# Changing an antibody Fv against a DUF1488 protein

The target is a DUF1488 domain-containing protein from Burkholderiales.

Target sequence: MKPAAFYDLSSGTIRFWVLVDEQFVGASVRRESLHYRYSPHNTNDDPLQTFQAHTEELEGIVRRRIASGSREPVMLRDHDLMAG

Starting Fv, numbered sequentially along each chain: VH: DVQLQESGPGLVKPSQSLSLTCTVTGYSITNLAAWNWIRQFPGNELEWMGYITFDGVIEYNPSLKSRISITRDTSKNQFFLQLNPVTTEDTATYYCARWYQRGTRKDYWGQGTLVTVSA VL: DIKMTQSPSLMSASPGEKVTMTCSASSSVDEIYWYQQKPRSSPKPWIYLTDNLYSGVPARFSGSGSGTSYSLTISSMEAEDAATYYCQQNTFFPRTFGAGTKLEIK

Modelled complex:
């Protein structure tokens, strides 16, 4: 059972977990990165709700970071969220 | 054991298309990894050309974006490079490689294939 | 593109000497990789994630660094270590390599 994603106020990130090769990989994404990617015009967006609306895409990005040789935990950067 | 082997014509004329195949054995190309093309010029300079991931996402070196295509055939466990059109400046040894973070201690490169572009 | 600058481009060392070569990135990267290449051979993965030795790499090798500044060190040079060493980053696209440091035995 994977841990639930949550917003970590102290770091300003959403922390979440992605199943990779039968093990969970910890990951994080900054609230600003979610905002600029998904809700750039919304002055009251909730980072956890934004994450939840895009979970499949964000988990796919984590898997590709792992496939490309990332350290763990995977800290998503803005360019990881750039459209294709 | 994972093995990668490059194959294709060793001589290509300018303005034509370069096409290479990487055949992968011992690991499915749909299992978690990135499947890369790298080339090494006669002066030993290395250039990453692009990759296709286990789930089909493609990234290209911007310097090649107008000329490069990377594709795959999962039923044959192969991935492909096409570079079109080529010039003599594309003469290089071409490598395919698997890169995988949890298998970075087990990165695999093919032996390389020399492609000469000459009239 | 992130430019990777290796220094020196050519160096020599006697058996038993400590060897250090550097790799600088034009912007901060998360980690780097090192490859060893001998003539007529493909590059061999040597060090991954800055400081982890690939299986079969002798313990006299080490890697260090962070941000824009990285190094590869051989604690005691051996003749078999003569090769060209390349650094590489994959934090940003395109992935980029340094031009190499050729290490020769005296």
């Amino acid at each position: 059972m994977k841990p639930a994603a949550f917003y970590d106020l102290s770091s300003g990130t959403i922390r979440f977990w992605v199943l990779v090769d039968e093990q969970f990989v910890g990951a994080s994404v900054r609230r600003e990165s979610l905002h600029y990617r998904y809700s750039p015009h919304n002055t009251n967006d909730d980072p956890l709700q934004t994450f939840q609306a895009h979970t499949e895409e964000l988990e796919g990005i984590v898997r590709r970071r792992i496939a490309s040789g990332s350290r763990e935990p995977v800290m998503l950067r803005d360019h990881d969220l750039m459209a294709g | 054991d994972v093995q990668l082997q490059e194959s294709g014509p060793g001589l290509v004329k300018p303005s034509q298309s370069l096409s290479l195949t990487c055949t992968v054995t011992g690991y499915s190309i749909t299992n978690l990894a990135a499947w890369n093309w790298i080339r090494q010029f006669p002066g030993n300079e290395l250039e990453w050309m692009g990759y296709i991931t286990f789930d089909g996402v493609i990234e290209y070196n911007p310097s090649l974006k107008s000329r490069i295509s990377i594709t795959r055939d999962t039923s044959k466990n192969q991935f492909f490079l096409q570079l079109n059109p080529v010039t003599t400046e594309d003469t290089a040894t071409y490598y395919c490689a698997r890169w995988y973070q949890r298998g970075t201690r087990k990165d695999y490169w093919g032996q390389g294939t020399l492609v000469t572009v000459s009239a | 593109d992130i430019k990777m600058t290796q220094s020196p481009s050519l160096m020599s060392a006697s058996p038993g000497e400590k060897v250090t070569m550097t790799c600088s990135a034009s912007s901060s990267v998360d980690e780097i990789y090192w490859y060893q290449q001998k003539p007529r051979s493909s590059p061999k993965p040597w060090i991954y994630l800055t400081d982890n030795l690939y299986s079969g790499v002798p313990a006299r090798f080490s890697g260090s660094g962070s941000g824009t500044s990285y190094s590869l060190t051989i604690s005691s040079m051996e003749a078999e270590d003569a090769a060209t060493y390349y650094c590489q980053q994959n934090t940003f696209f395109p992935r980029t390599f340094g031009a190499g440091t050729k290490l020769e035995i005296k």

Every structure here, like every gain, loss or neutral effect, is computed rather than measured.

## Heavy-chain R102Y

In CDR-H3, R102 forms a salt bridge with target E72 and hydrogen-bonds to the backbone of target V20. After R102Y, how well is the antibody predicted to bind?

Probably less well than before. No reliable pose emerges, plausibly because tyrosine cannot replace the charge pairing. The starting sequence remains the working design.

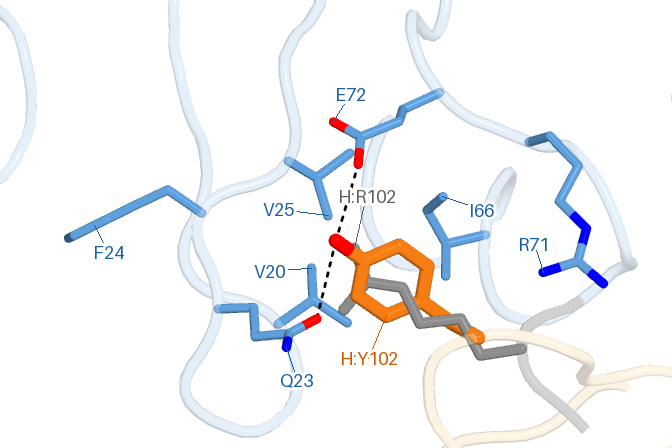
Heavy-chain R102Y, with the old side chain gray, the new one orange, and target residues including V20 and E72 blue. The close-ups each come from a single predicted structure, whose polar contacts are dashed; the description keeps to bonds found in a majority of the models.

## Heavy-chain F54L

F54 in CDR-H2 rests against the target helix at R63, R64 and A67. Is F54L a predicted gain or loss for binding?

Seemingly a large loss. The variant cannot be placed with confidence, suggesting that this surface needs the broad aromatic ring.

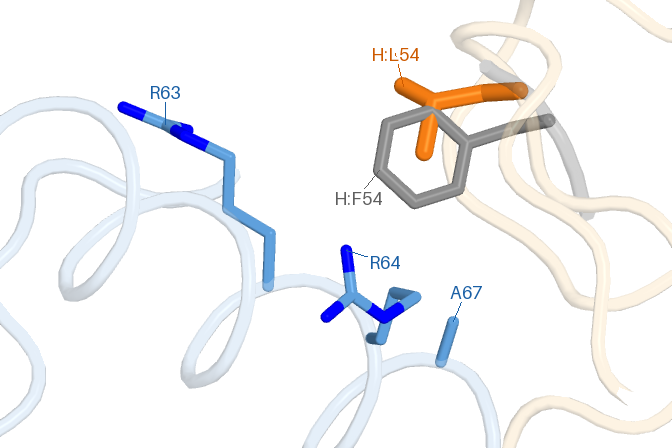
Heavy-chain F54L beside target R63, R64 and A67.

## Heavy-chain D55Y

Neighbouring D55 makes a salt bridge with target R64. Would you keep D55Y or drop it?

Drop it; predicted binding suffers badly. The pose becomes uncertain, probably because a bulky neutral ring replaces the arginine's acidic partner.

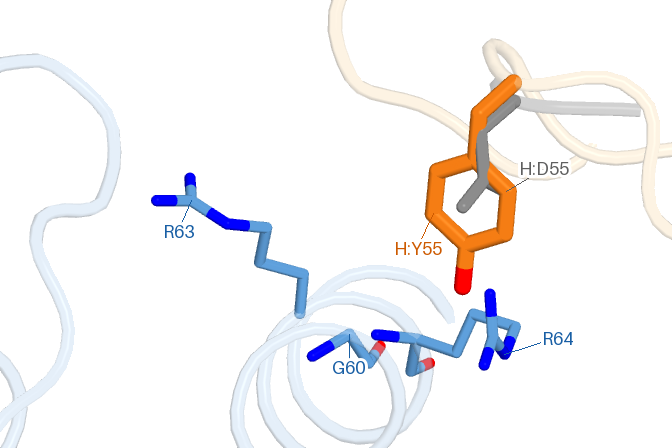
Heavy-chain D55Y, overlaid on the working design's pose, near target R63 and R64.

## Light-chain F92Y

F92 in CDR-L3 lies against target H79. Is F92Y expected to keep, gain or lose binding?

It is likely to keep it. Tyrosine holds the same contact, so the hydroxyl seems tolerated. Heavy-chain R102 also settles against target I66 and E72, but the change brings no clear benefit and is not adopted.

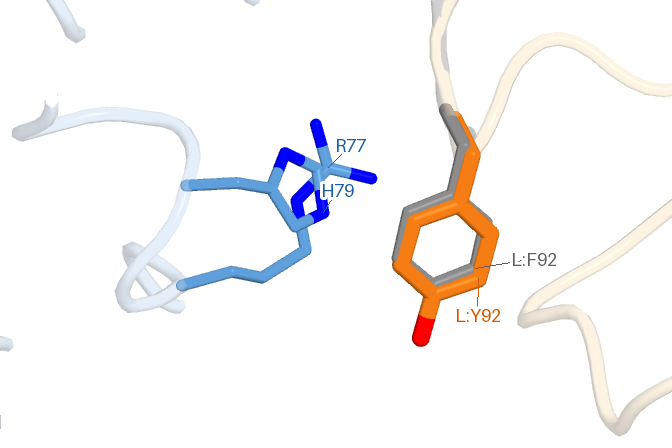
Light-chain F92Y with target R77 and H79.

## Heavy-chain L32N/R102P and light-chain L49I

Heavy-chain L32 in CDR-H1 touches target I66 and A67, and heavy-chain R102 pairs with target E72. Light-chain L49 in CDR-L2 meets target R71 through packing and a backbone hydrogen bond. Weaker or stronger: predicted binding with these changes?

Much weaker, with no dependable pose. Lost charge pairing, lost hydrophobic contact or proline's rigidity could each contribute.

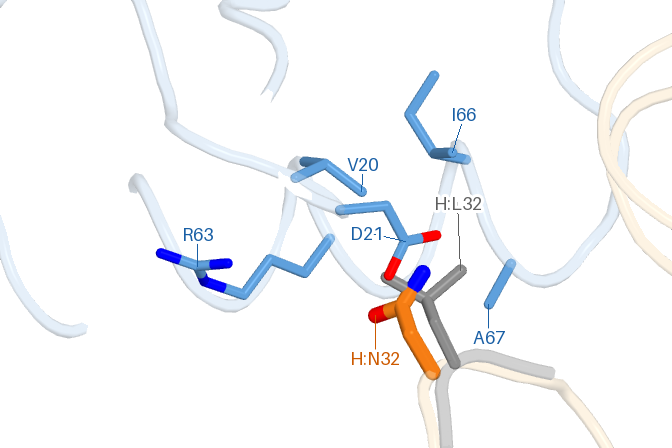
Heavy-chain L32N near target R63, I66 and A67.

## Heavy-chain A34L/Y51L/Y100F

A34 in CDR-H1 grazes target A67 and S68, and Y51 in CDR-H2 brushes that serine. Y100 in CDR-H3 hydrogen-bonds to target D21 and leans on target A67. Is modelled binding preserved in this variant?

No, it is greatly reduced, and the pose is unresolved. Crowding at position 34 or the missing hydroxyl at 100 may matter, but neither is isolated.

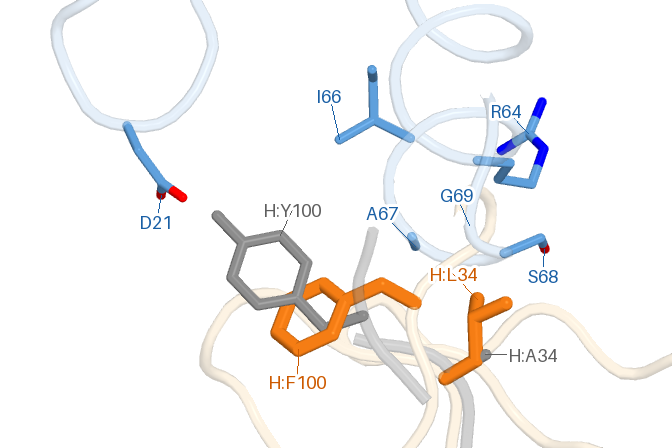
Heavy-chain A34L/Y100F, overlaid on the working design's pose, near target D21, A67 and S68.

## Heavy-chain Y51E

Y51 has only glancing contact with target S68. After Y51E, how well is the antibody predicted to bind?

Probably better than before, and this becomes the working design. Glutamate likewise only skims the serine, while heavy-chain L32 gains packing against target R63 and heavy-chain R102 against target E72. The local contacts do not explain the gain.

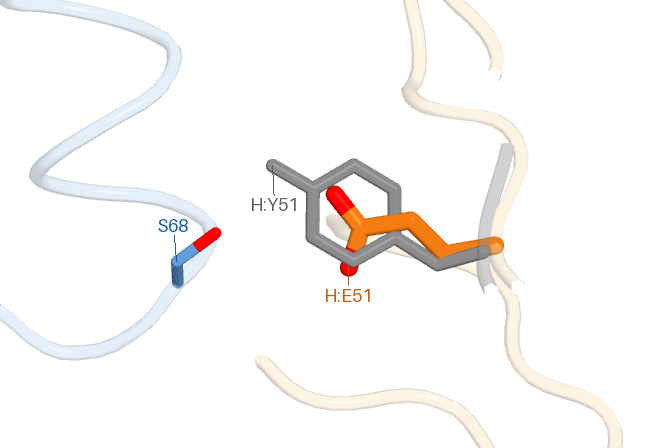
Heavy-chain Y51E beside target S68.

## Heavy-chain Q101R

Q101 in CDR-H3 sits against target G69. Is Q101R a computed gain or loss for binding?

Seemingly neither, so glutamine stays. Arginine touches target S68 and G69 and makes a backbone-to-backbone hydrogen bond with target A67. Light-chain D51 gains a salt bridge with target R71, but heavy-chain F54 and D55 lose some helix packing, which may offset the additions.

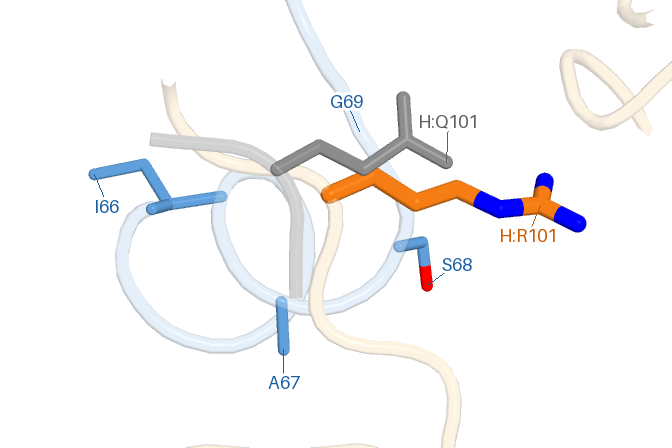
Heavy-chain Q101R with target A67, S68 and G69.

## Light-chain L49T/N90D/F92I

L49 holds target R71, N90 in CDR-L3 hydrogen-bonds to the backbone of target S68, and F92 touches target H79. Would you keep this variant or drop it?

Drop it; predicted binding suffers. T49 and I92 make no lasting contact, and D90 only grazes target S68 and R77. Light-chain R95 also loses a hydrogen bond to that serine. New heavy-chain contacts nearby apparently fail to compensate.

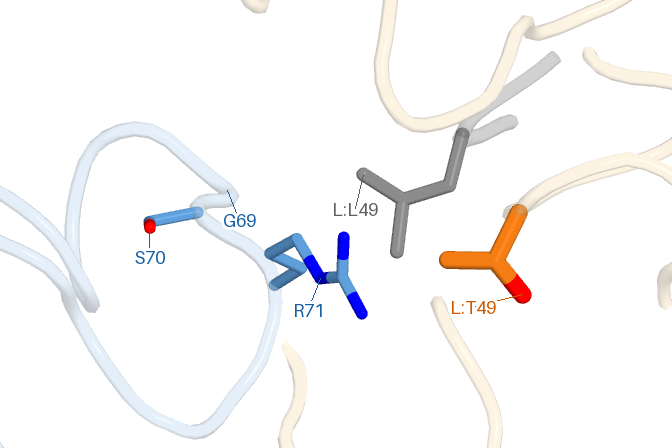
Light-chain L49T near target G69, S70 and R71.

## Light-chain L49T

Here L49, the partner of target R71, changes alone. Is L49T expected to keep, gain or lose binding?

It is likely to lose binding. Threonine retains both the packing and the backbone hydrogen bond, so the contacts leave the loss unexplained. Leucine may simply cover the arginine's aliphatic stem better.

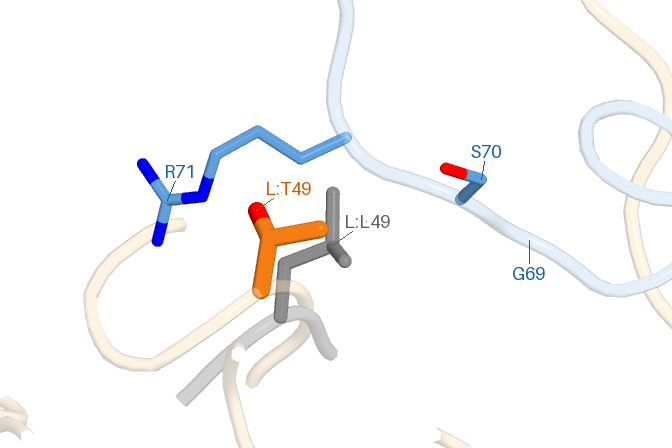
Light-chain L49T beside target S70 and R71.

## Heavy-chain D107R

D107 in CDR-H3 has no persistent contact with the target. Weaker or stronger: predicted binding with D107R?

Stronger, and the change joins the working design. Arginine hydrogen-bonds to the backbone of target S68, probably helped by a reach and donor groups that aspartate lacks. Heavy-chain A34 also engages target A67 and S68, although some light-chain contacts with target R71 and R77 lapse.

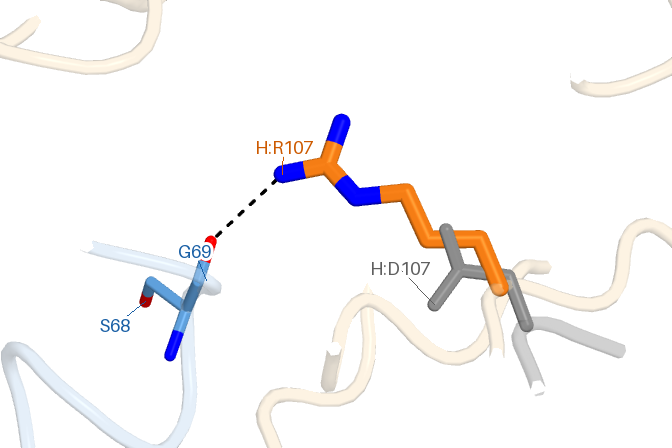
Heavy-chain D107R with target S68 and G69.

## Heavy-chain Q101R on the D107R background

Q101 now only brushes target G69. Is modelled binding preserved with Q101R?

No, it is reduced. Arginine finds no stable partner, and heavy-chain A34 and E51 lose contacts with target S68. The loop may be unable to position the longer side chain usefully.

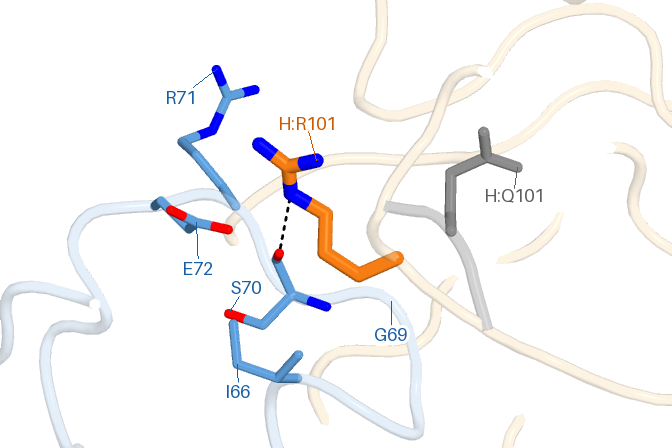
Heavy-chain Q101R near target I66, G69 and E72.

## Heavy-chain W99A/Y100G/Q101R

In CDR-H3, W99 skims target A67, S68 and G69, and Q101 grazes that glycine. Y100 hydrogen-bonds to target D21 and touches target I66 and A67. After these changes, how well is the antibody predicted to bind?

Probably better than before, and all are carried forward. A99 nestles against target S68, and G100 bonds backbone to backbone with target A67. R101 forms salt bridges with target D21 and E72 while lying along target V20 and I66. Smaller neighbours plausibly let arginine reach these acids. Q101R alone does not help, so the credit belongs to the combination.

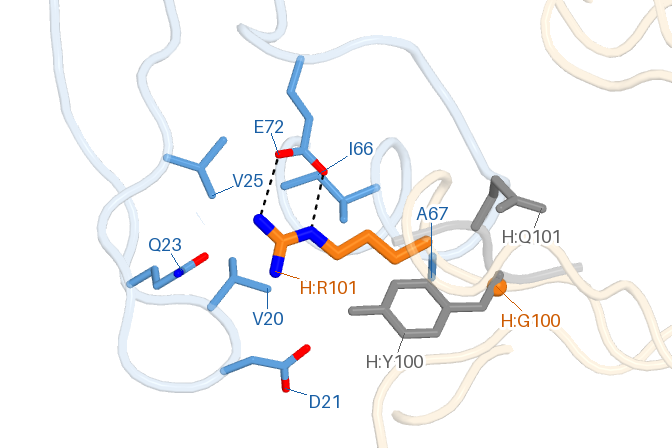
Heavy-chain Y100G/Q101R with target V20, D21, I66, A67 and E72.

## Light-chain I32V

I32 in CDR-L1 makes no sustained target contact. Is I32V a predicted gain or loss for binding?

Seemingly a wash. Valine does not engage the target either, which probably explains the indifference, and isoleucine stays.

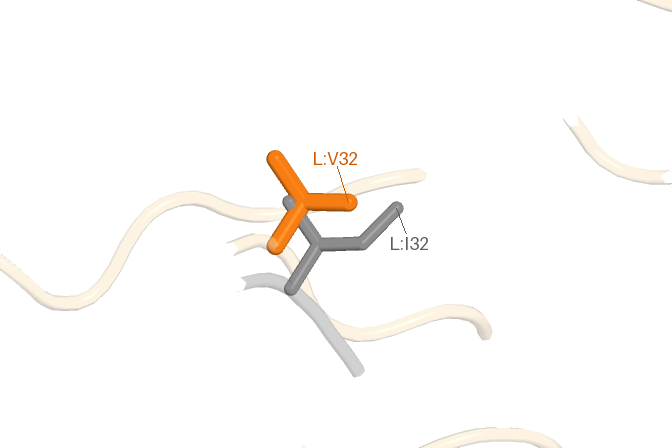
Light-chain I32V, with no target residue close enough to draw.

## Heavy-chain L32R/F54L and light-chain F92N

Heavy-chain L32 and F54 cover the target helix around R63 and A67, while light-chain F92 meets target H79. Would you keep this variant or drop it?

Drop it; predicted binding falls sharply, and no convincing pose remains. F54L is a suspect given its earlier result, though arginine near target R63 or the lost light-chain ring could also hurt.

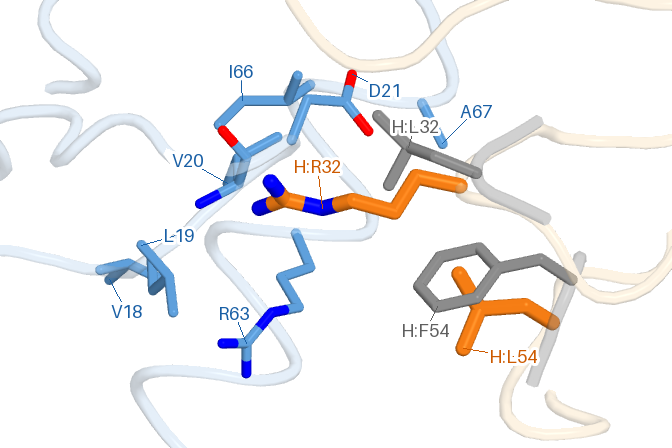
Heavy-chain L32R/F54L, overlaid on the working design's pose, near target R63, I66 and A67.

## Heavy-chain Y51E/W99A/Y100G/Q101R/D107R

The best design carries these changes with an unaltered light chain, and is predicted to bind far better than the start, in a confidently modelled pose.

Final sequence: VH: DVQLQESGPGLVKPSQSLSLTCTVTGYSITNLAAWNWIRQFPGNELEWMGEITFDGVIEYNPSLKSRISITRDTSKNQFFLQLNPVTTEDTATYYCARAGRRGTRKRYWGQGTLVTVSA VL: DIKMTQSPSLMSASPGEKVTMTCSASSSVDEIYWYQQKPRSSPKPWIYLTDNLYSGVPARFSGSGSGTSYSLTISSMEAEDAATYYCQQNTFFPRTFGAGTKLEIK

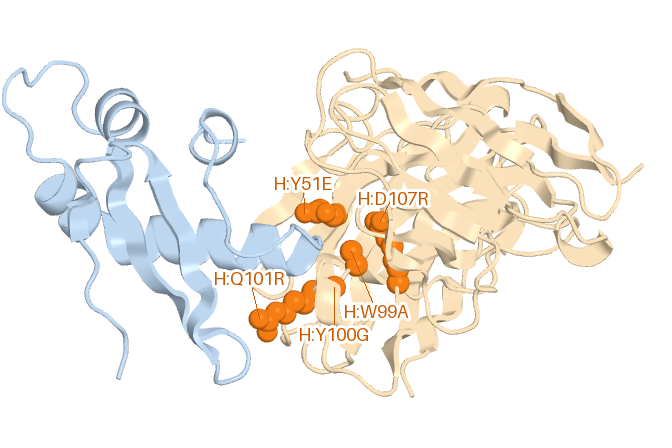
The final complex, with the target pale blue, the antibody pale orange and changed side chains as orange spheres.

Along the target helix from R63 to A67, the predictions favor an aromatic ring at heavy-chain 54 and an acid at 55 facing target R64, supported by heavy-chain L32, T53 and V57. In CDR-H3, they favor small residues at 99 and 100 together with arginine at 101, which reaches target D21 and E72. Arginine is also preferred at heavy-chain 102 and 107, and glutamate at 51.

On the light chain, they favor leucine at 49 against target R71 and accept phenylalanine or tyrosine at 92 against target H79. Light-chain Y33, N90 and R95 hydrogen-bond to the target's S68–G69 loop, and light-chain D30 pairs with target R77.

The predictions argue against leucine at heavy-chain 54, tyrosine in place of the charges at heavy-chain 55 or 102, and threonine at light-chain 49. They give no reason to add heavy-chain R101 while its neighbours at 99 and 100 remain bulky.